# Nanobody substitutions against YfcL

The target was the YfcL protein.

Target sequence: MIIEFEEKLLDLIDAQVVNASSDELFAGGYLRGHISLSAAQCEEEGITELDVLKQRIEQSLEAARSELSPADRAIVAELWQQLAAQA

Starting nanobody, numbered sequentially along the chain: QWQLVESGGGLVQAGGSLRLSCTASGFTFDIFRIGWYRQTAGNEREWVAFIKDDGITDYADSVEGRFTISRDNAKNTVYLQMNSLKPEDTAVYYCAAFTIDLSDYVVTRYWGQGTPVTVSS

Backbone model:
Amino acid sequence: MIIEFEEKLLDLIDAQVVNASSDELFAGGYLRGHISLSAAQCEEEGITELDVLKQRIEQSLEAARSELSPADRAIVAELWQQLAAQA
Amino acid sequence: QWQLVESGGGLVQAGGSLRLSCTASGFTFDIFRIGWYRQTAGNEREWVAFIKDDGITDYADSVEGRFTISRDNAKNTVYLQMNSLKPEDTAVYYCAAFTIDLSDYVVTRYWGQGTPVTVSS
């Protein structure tokens, strides 16, 4: 379910905070915003498929790519891939 | 209220130098990245340089070796020393800061007003 998947992603991000580097805190906080926005949009539209949610998160990050330096985009992308594999 | 205030822009001839300043005030959160973007008419803002909370710096390929970012924590000020300026460096330069709110871990980006730089050939 979308809600359970979203909660798991946010729990994983929060679990990393205790030992997070500056880069990891930044990436987690940046991703949290994109995850929550995309999940809210899926719920509003009645979408229940996790693959669609994952695609929406990736689209949201791509649409905002100019907000980050290339290095920061790579850190965020790595974190997203890590979280998506675990959820 | 938080503020980012840029200064130091102006007109300079190719090969010249300028030093931009960005003073941050009103921030009680951790600033994770602070740095500079630039924008030419009709284009998206382009990242130029940043300095992290641990002091590590990074630069866009187009400016590496010519620009130096530095920080004076006592003044809450970040500087961009721009040397060997080229006409293609002409842009409005924006200071930007990324912060995190530890109560909800939301990352926010803040912009200054911009300071124009013109490099004449």

All structures and outcomes described here were predicted by computer, and none was measured in an experiment.

## Arginine 33 to tyrosine

Changing the binder's arginine 33 to tyrosine was predicted to be damaging, and the starting design remained the baseline. This CDR1 arginine had formed salt bridges with target Asp23 and Asp72 and rested against Phe26. The mutant could not be placed reliably, but losing the positive charge between two carboxylates was a plausible cause.

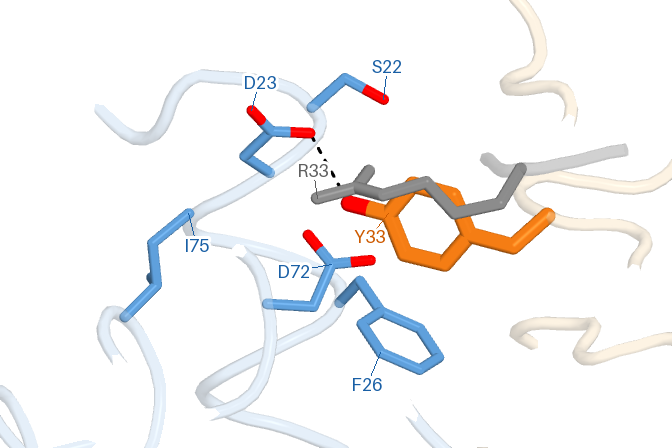
Arginine 33 to tyrosine, with the old side chain gray, the new one orange and target residues, including Asp23, Phe26 and Asp72, blue. Only one of the repeated predictions is pictured each time, with dashes for its possible hydrogen bonds; a bond that most other predictions lack is treated as absent in the text.

## Arginine 33 to histidine, aspartate 58 to glutamine, isoleucine 100 to phenylalanine

Together, these substitutions were expected to hurt severely. Binder Asp58 in CDR2 and Ile100 in CDR3 had only grazed target Ala71 and Leu25, respectively. Histidine, shorter and mostly neutral, probably could not replace the salt bridges of Arg33, although the modelled complex was uncertain and no substitution was isolated.

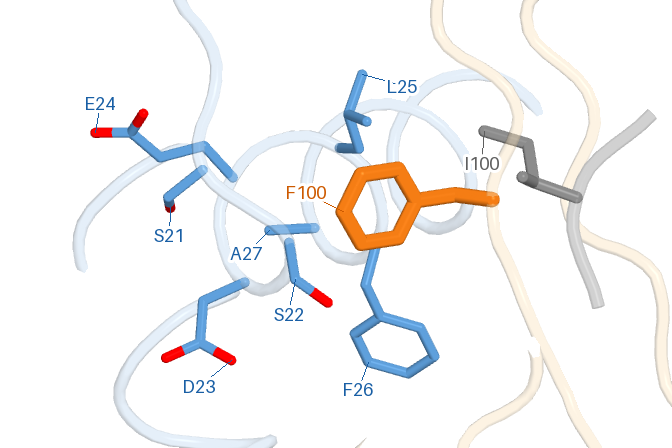
Isoleucine 100 to phenylalanine, with the mutant superimposed on the earlier design's pose beside target Ser21 through Ala27.

## Arginine 109 to glutamate

Reversing a CDR3 charge, arginine 109 to glutamate, was predicted to be tolerated, but was not kept. A salt bridge with target Glu67 gave way to two neighbouring negative charges. The absence of a penalty suggested that the bridge contributed little.

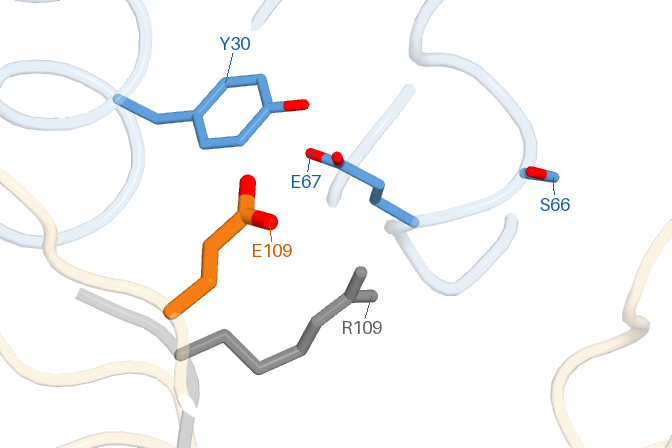
Arginine 109 to glutamate near target Tyr30, Ser66 and Glu67.

## Phenylalanine 32 to isoleucine, arginine 33 to asparagine, tyrosine 105 to glutamine

This combination was predicted to be damaging. In the baseline, binder Phe32 lay against target Leu25 and Phe26, and binder Tyr105 against target Val17. The mutant gave no dependable structure. Removing Arg33 may again have been responsible, but the other substitutions could also have contributed.

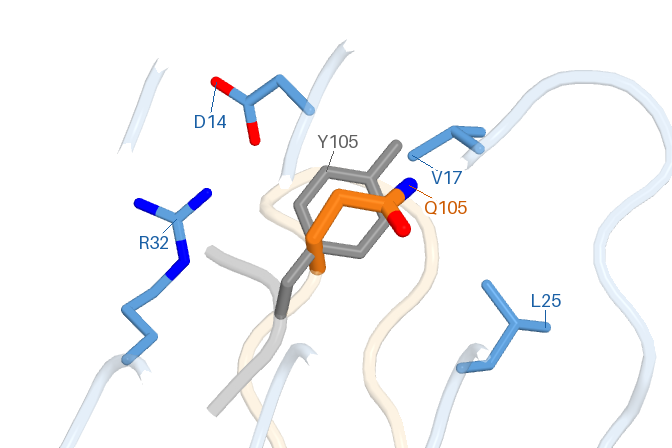
Tyrosine 105 to glutamine near target Asp14, Val17, Leu25 and Arg32.

## Phenylalanine 32 to leucine

Phenylalanine 32 to leucine was expected to help greatly, and this mutant became the baseline. The CDR1 ring had contacted target Leu25 and Phe26, whereas leucine retained only Phe26. Leucine may have fitted this hydrophobic patch more comfortably, but the contacts alone did not explain the gain.

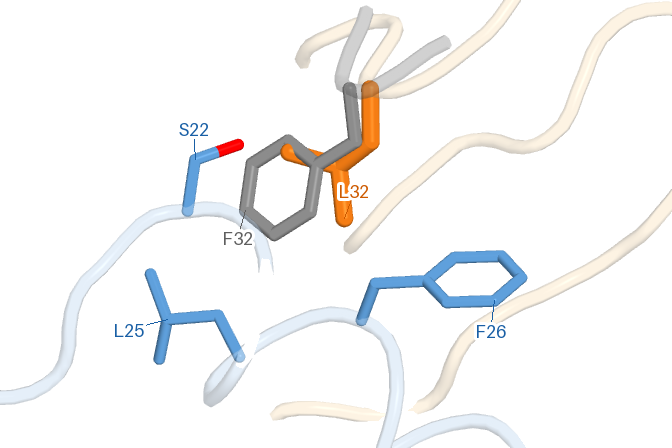
Phenylalanine 32 to leucine beside target Ser22, Leu25 and Phe26.

## Arginine 109 to leucine

Predicted to be advantageous, arginine 109 to leucine joined Leu32 in the baseline. Leucine gave up the salt bridge but still leaned on target Glu67, and a backbone hydrogen bond appeared between binder Val107 and target Gly29. Taken with the glutamate mutant, this suggested that nonpolar packing mattered more here than charge.

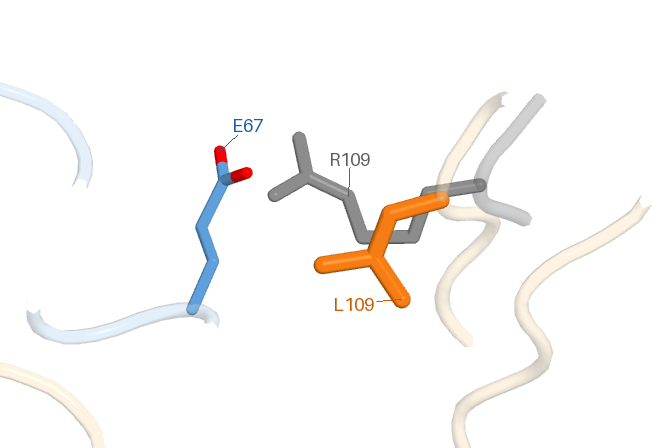
Arginine 109 to leucine beside target Glu67.

## Tyrosine 105 to leucine

In CDR3, tyrosine 105 to leucine was predicted to be neutral, so tyrosine stayed. Both side chains met target Val17, and an aliphatic group apparently served that hydrophobic contact as well as a ring in this baseline.

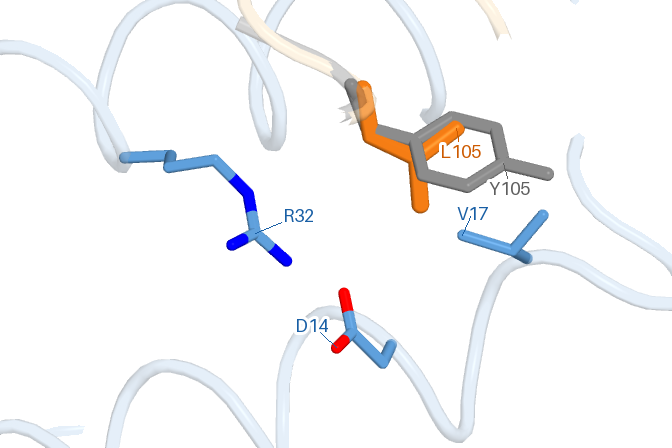
Tyrosine 105 to leucine near target Asp14, Val17 and Arg32.

## Phenylalanine 98 to proline, tyrosine 105 to isoleucine, leucine 109 to arginine

These CDR3 substitutions were expected to hurt badly. Binder Phe98 had nestled against target Phe26, Tyr30 and Leu68, while Tyr105 and Leu109 met target Val17 and Glu67, respectively. The mutant's placement was unreliable. It both removed a well-packed ring at position 98 and undid the favorable leucine at 109, so the loss could not be assigned to one change.

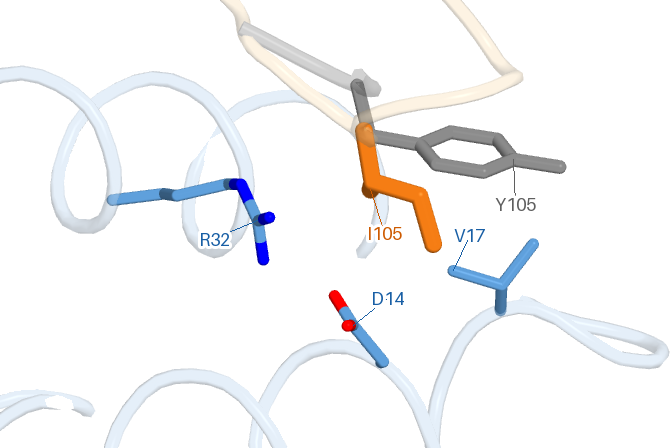
Tyrosine 105 to isoleucine near target Asp14, Val17 and Arg32.

## Valine 106 to isoleucine

Valine 106 to isoleucine was expected to make little difference and was not adopted. The CDR3 valine had only skimmed target Gly29 and Arg32. The longer isoleucine packed against Arg32, apparently without adding anything useful.

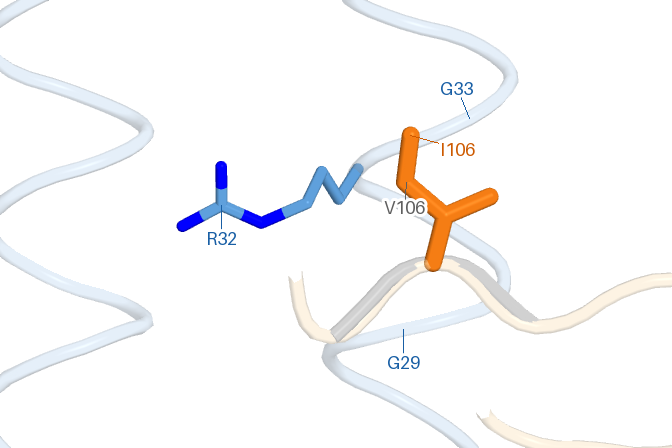
Valine 106 to isoleucine beside target Gly29, Arg32 and Gly33.

## Aspartate 104 to threonine

The CDR3 substitution aspartate 104 to threonine was predicted to be tolerated, leaving the baseline unchanged. Either residue hydrogen-bonded to target Arg32 through its own backbone, which probably made the side chain unimportant.

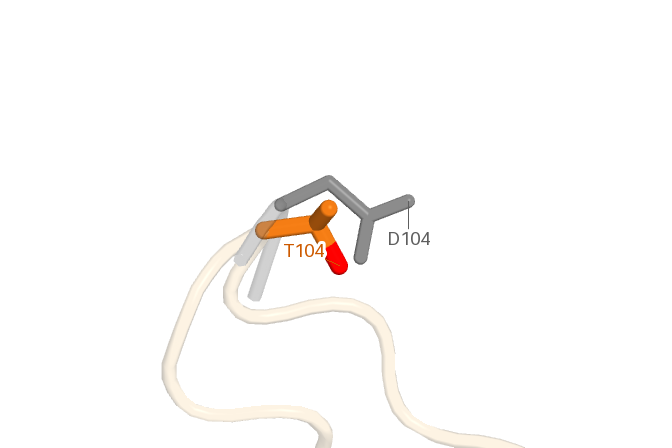
Aspartate 104 to threonine, with no target residue near enough to draw.

## Aspartate 54 to asparagine

No appreciable effect was predicted for aspartate 54 to asparagine, and it was set aside. The CDR2 aspartate had no stable target contact, and asparagine merely brushed target Ser22, consistent with a peripheral position.

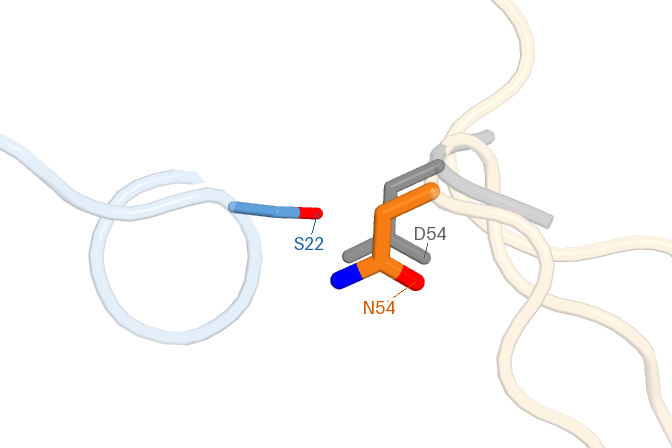
Aspartate 54 to asparagine near target Ser22.

## Phenylalanine 98 to proline

On its own, phenylalanine 98 to proline was predicted to be highly damaging. Proline kept contact with target Phe26 but lost Tyr30 and Leu68. Binder Leu32 also parted from target Phe26, and framework Glu44 from target Ser66. New contacts from binder Val106, Leu109 and Trp111 to target Gly33, Tyr30 and Glu67, respectively, did not compensate. The aromatic ring seemed to anchor the interface, although proline's restricted backbone may also have distorted CDR3.

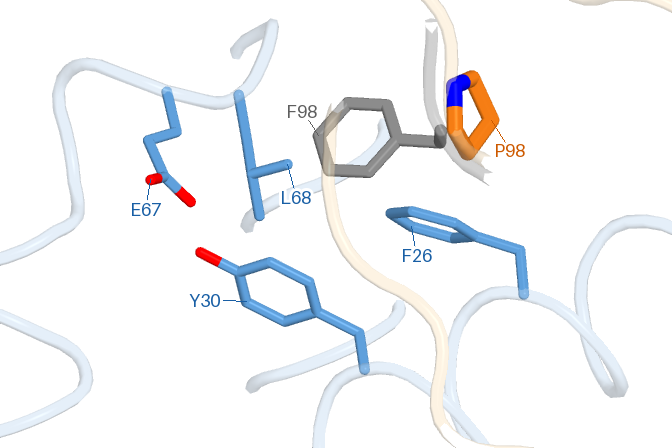
Phenylalanine 98 to proline among target Phe26, Tyr30, Glu67 and Leu68.

## Isoleucine 100 to leucine

Isoleucine 100 to leucine was expected neither to help nor to hurt, and the baseline stood. The similarly sized hydrophobic side chains both rested on target Leu25. Binder Glu44 lost its packing against target Ser66 at no evident cost.

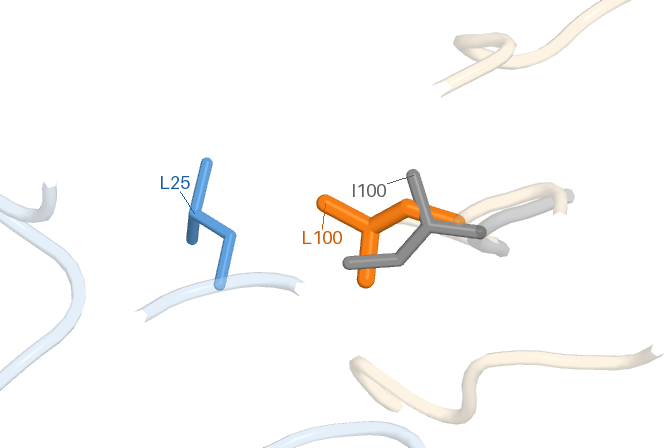
Isoleucine 100 to leucine beside target Leu25.

## Isoleucine 100 to leucine, aspartate 104 to threonine, tyrosine 105 to leucine

Combined, these substitutions were predicted to be tolerated, as each had been alone, and the baseline was retained. Their contacts nevertheless loosened: binder Leu100, Thr104 and Leu105 only lightly touched their earlier target partners, Leu25, Arg32 and Val17. This baseline apparently depended little on those contacts.

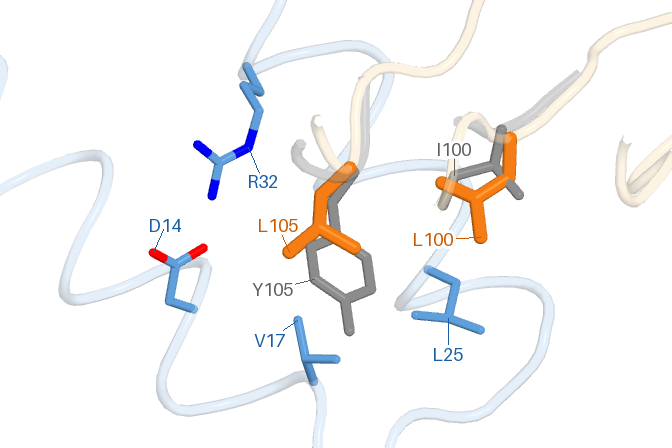
Tyrosine 105 to leucine and isoleucine 100 to leucine near target Asp14, Val17, Leu25 and Arg32.

## Phenylalanine 29 to glycine, leucine 32 to tryptophan, isoleucine 100 to leucine

This set was expected to help, and all three substitutions entered the baseline. Where binder Leu32 had contacted only target Phe26, the broad tryptophan ring also covered Ser22 and Leu25. Binder position 29 made no lasting contact before or after, and position 100 stayed against target Leu25.

Elsewhere, binder Tyr105 gained packing against target Ile13 and a hydrogen bond to the Leu25 backbone, and binder Phe98 reached target Glu67. Binder Val107 lost its hydrogen bond with target Gly29, and binder Glu44 its packing against target Ser66. Tryptophan's wider coverage was a plausible contributor, but it was not tested alone.

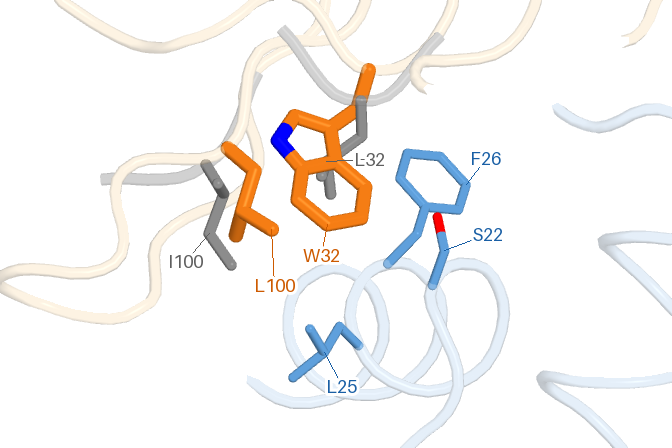
Leucine 32 to tryptophan and isoleucine 100 to leucine beside target Ser22, Leu25 and Phe26.

## Tyrosine 105 to leucine

In this background, tyrosine 105 to leucine was predicted to be damaging and was rejected. The tyrosine now lay against target Ile13, Val17, Leu25, Gly28, Gly29 and Arg32. It also hydrogen-bonded to the backbones of target Leu25 and Gly29, and through its own backbone to Arg32. Leucine, lacking the ring and hydroxyl, kept only packing against Val17 and Arg32. A previously neutral substitution had probably become costly because tyrosine was now more extensively engaged.

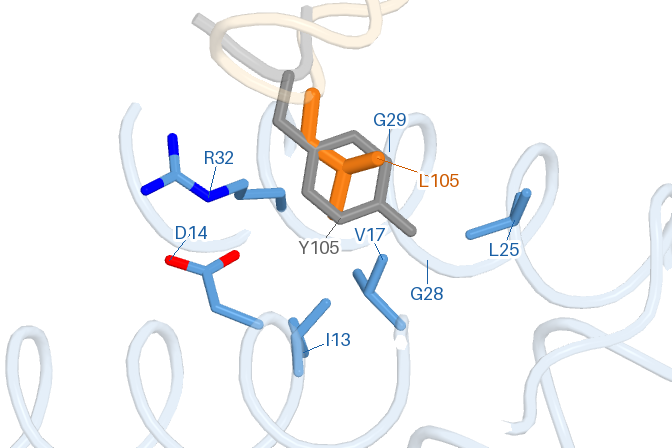
Tyrosine 105 to leucine among target Ile13, Val17, Leu25, Gly29 and Arg32.

## Final design and target preferences

The best design carried phenylalanine 29 to glycine, phenylalanine 32 to tryptophan, isoleucine 100 to leucine and arginine 109 to leucine. It was predicted to be far better than the starting nanobody, with a confidently modelled interface.

Final sequence: QWQLVESGGGLVQAGGSLRLSCTASGFTGDIWRIGWYRQTAGNEREWVAFIKDDGITDYADSVEGRFTISRDNAKNTVYLQMNSLKPEDTAVYYCAAFTLDLSDYVVTLYWGQGTPVTVSS

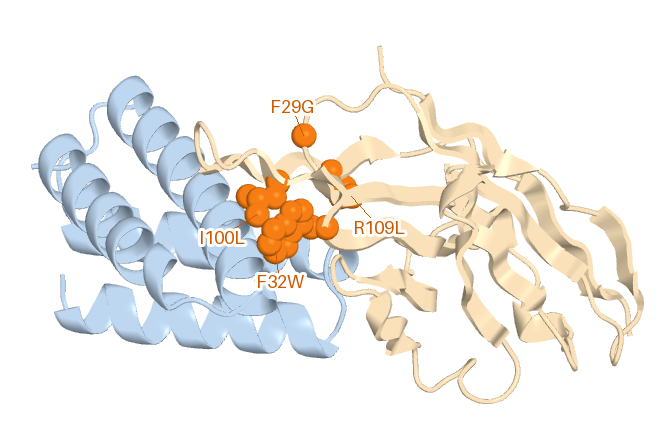
The final complex, with the target pale blue, the binder pale orange and side chains differing from the start as orange spheres.

The predictions favored hydrophobic coverage of target Leu25, Phe26, Tyr30 and Leu68. The binder supplied this through aromatic Phe98, Val107, and leucine or isoleucine at 100. At position 32, leucine surpassed phenylalanine, and tryptophan did better still alongside two other substitutions, so size alone was no guide. Leucine was preferred to either charged residue at 109, and tyrosine to leucine at 105 once its ring and hydroxyl were well engaged.

On the polar side, the predictions favored binder Arg33 facing target Asp23 and Asp72. Binder Lys52 and Asp53 paired with target Asp23 and Ser22, while binder Tyr37, Glu44, Trp47 and Phe50 lined target Ser66 to Pro70, although none of these positions was varied. Binder positions 54, 104 and 106 accepted modest changes. The substitutions to avoid, according to the predictions, were removal of Arg33, proline at 98 and replacement of a closely packed Tyr105 with leucine.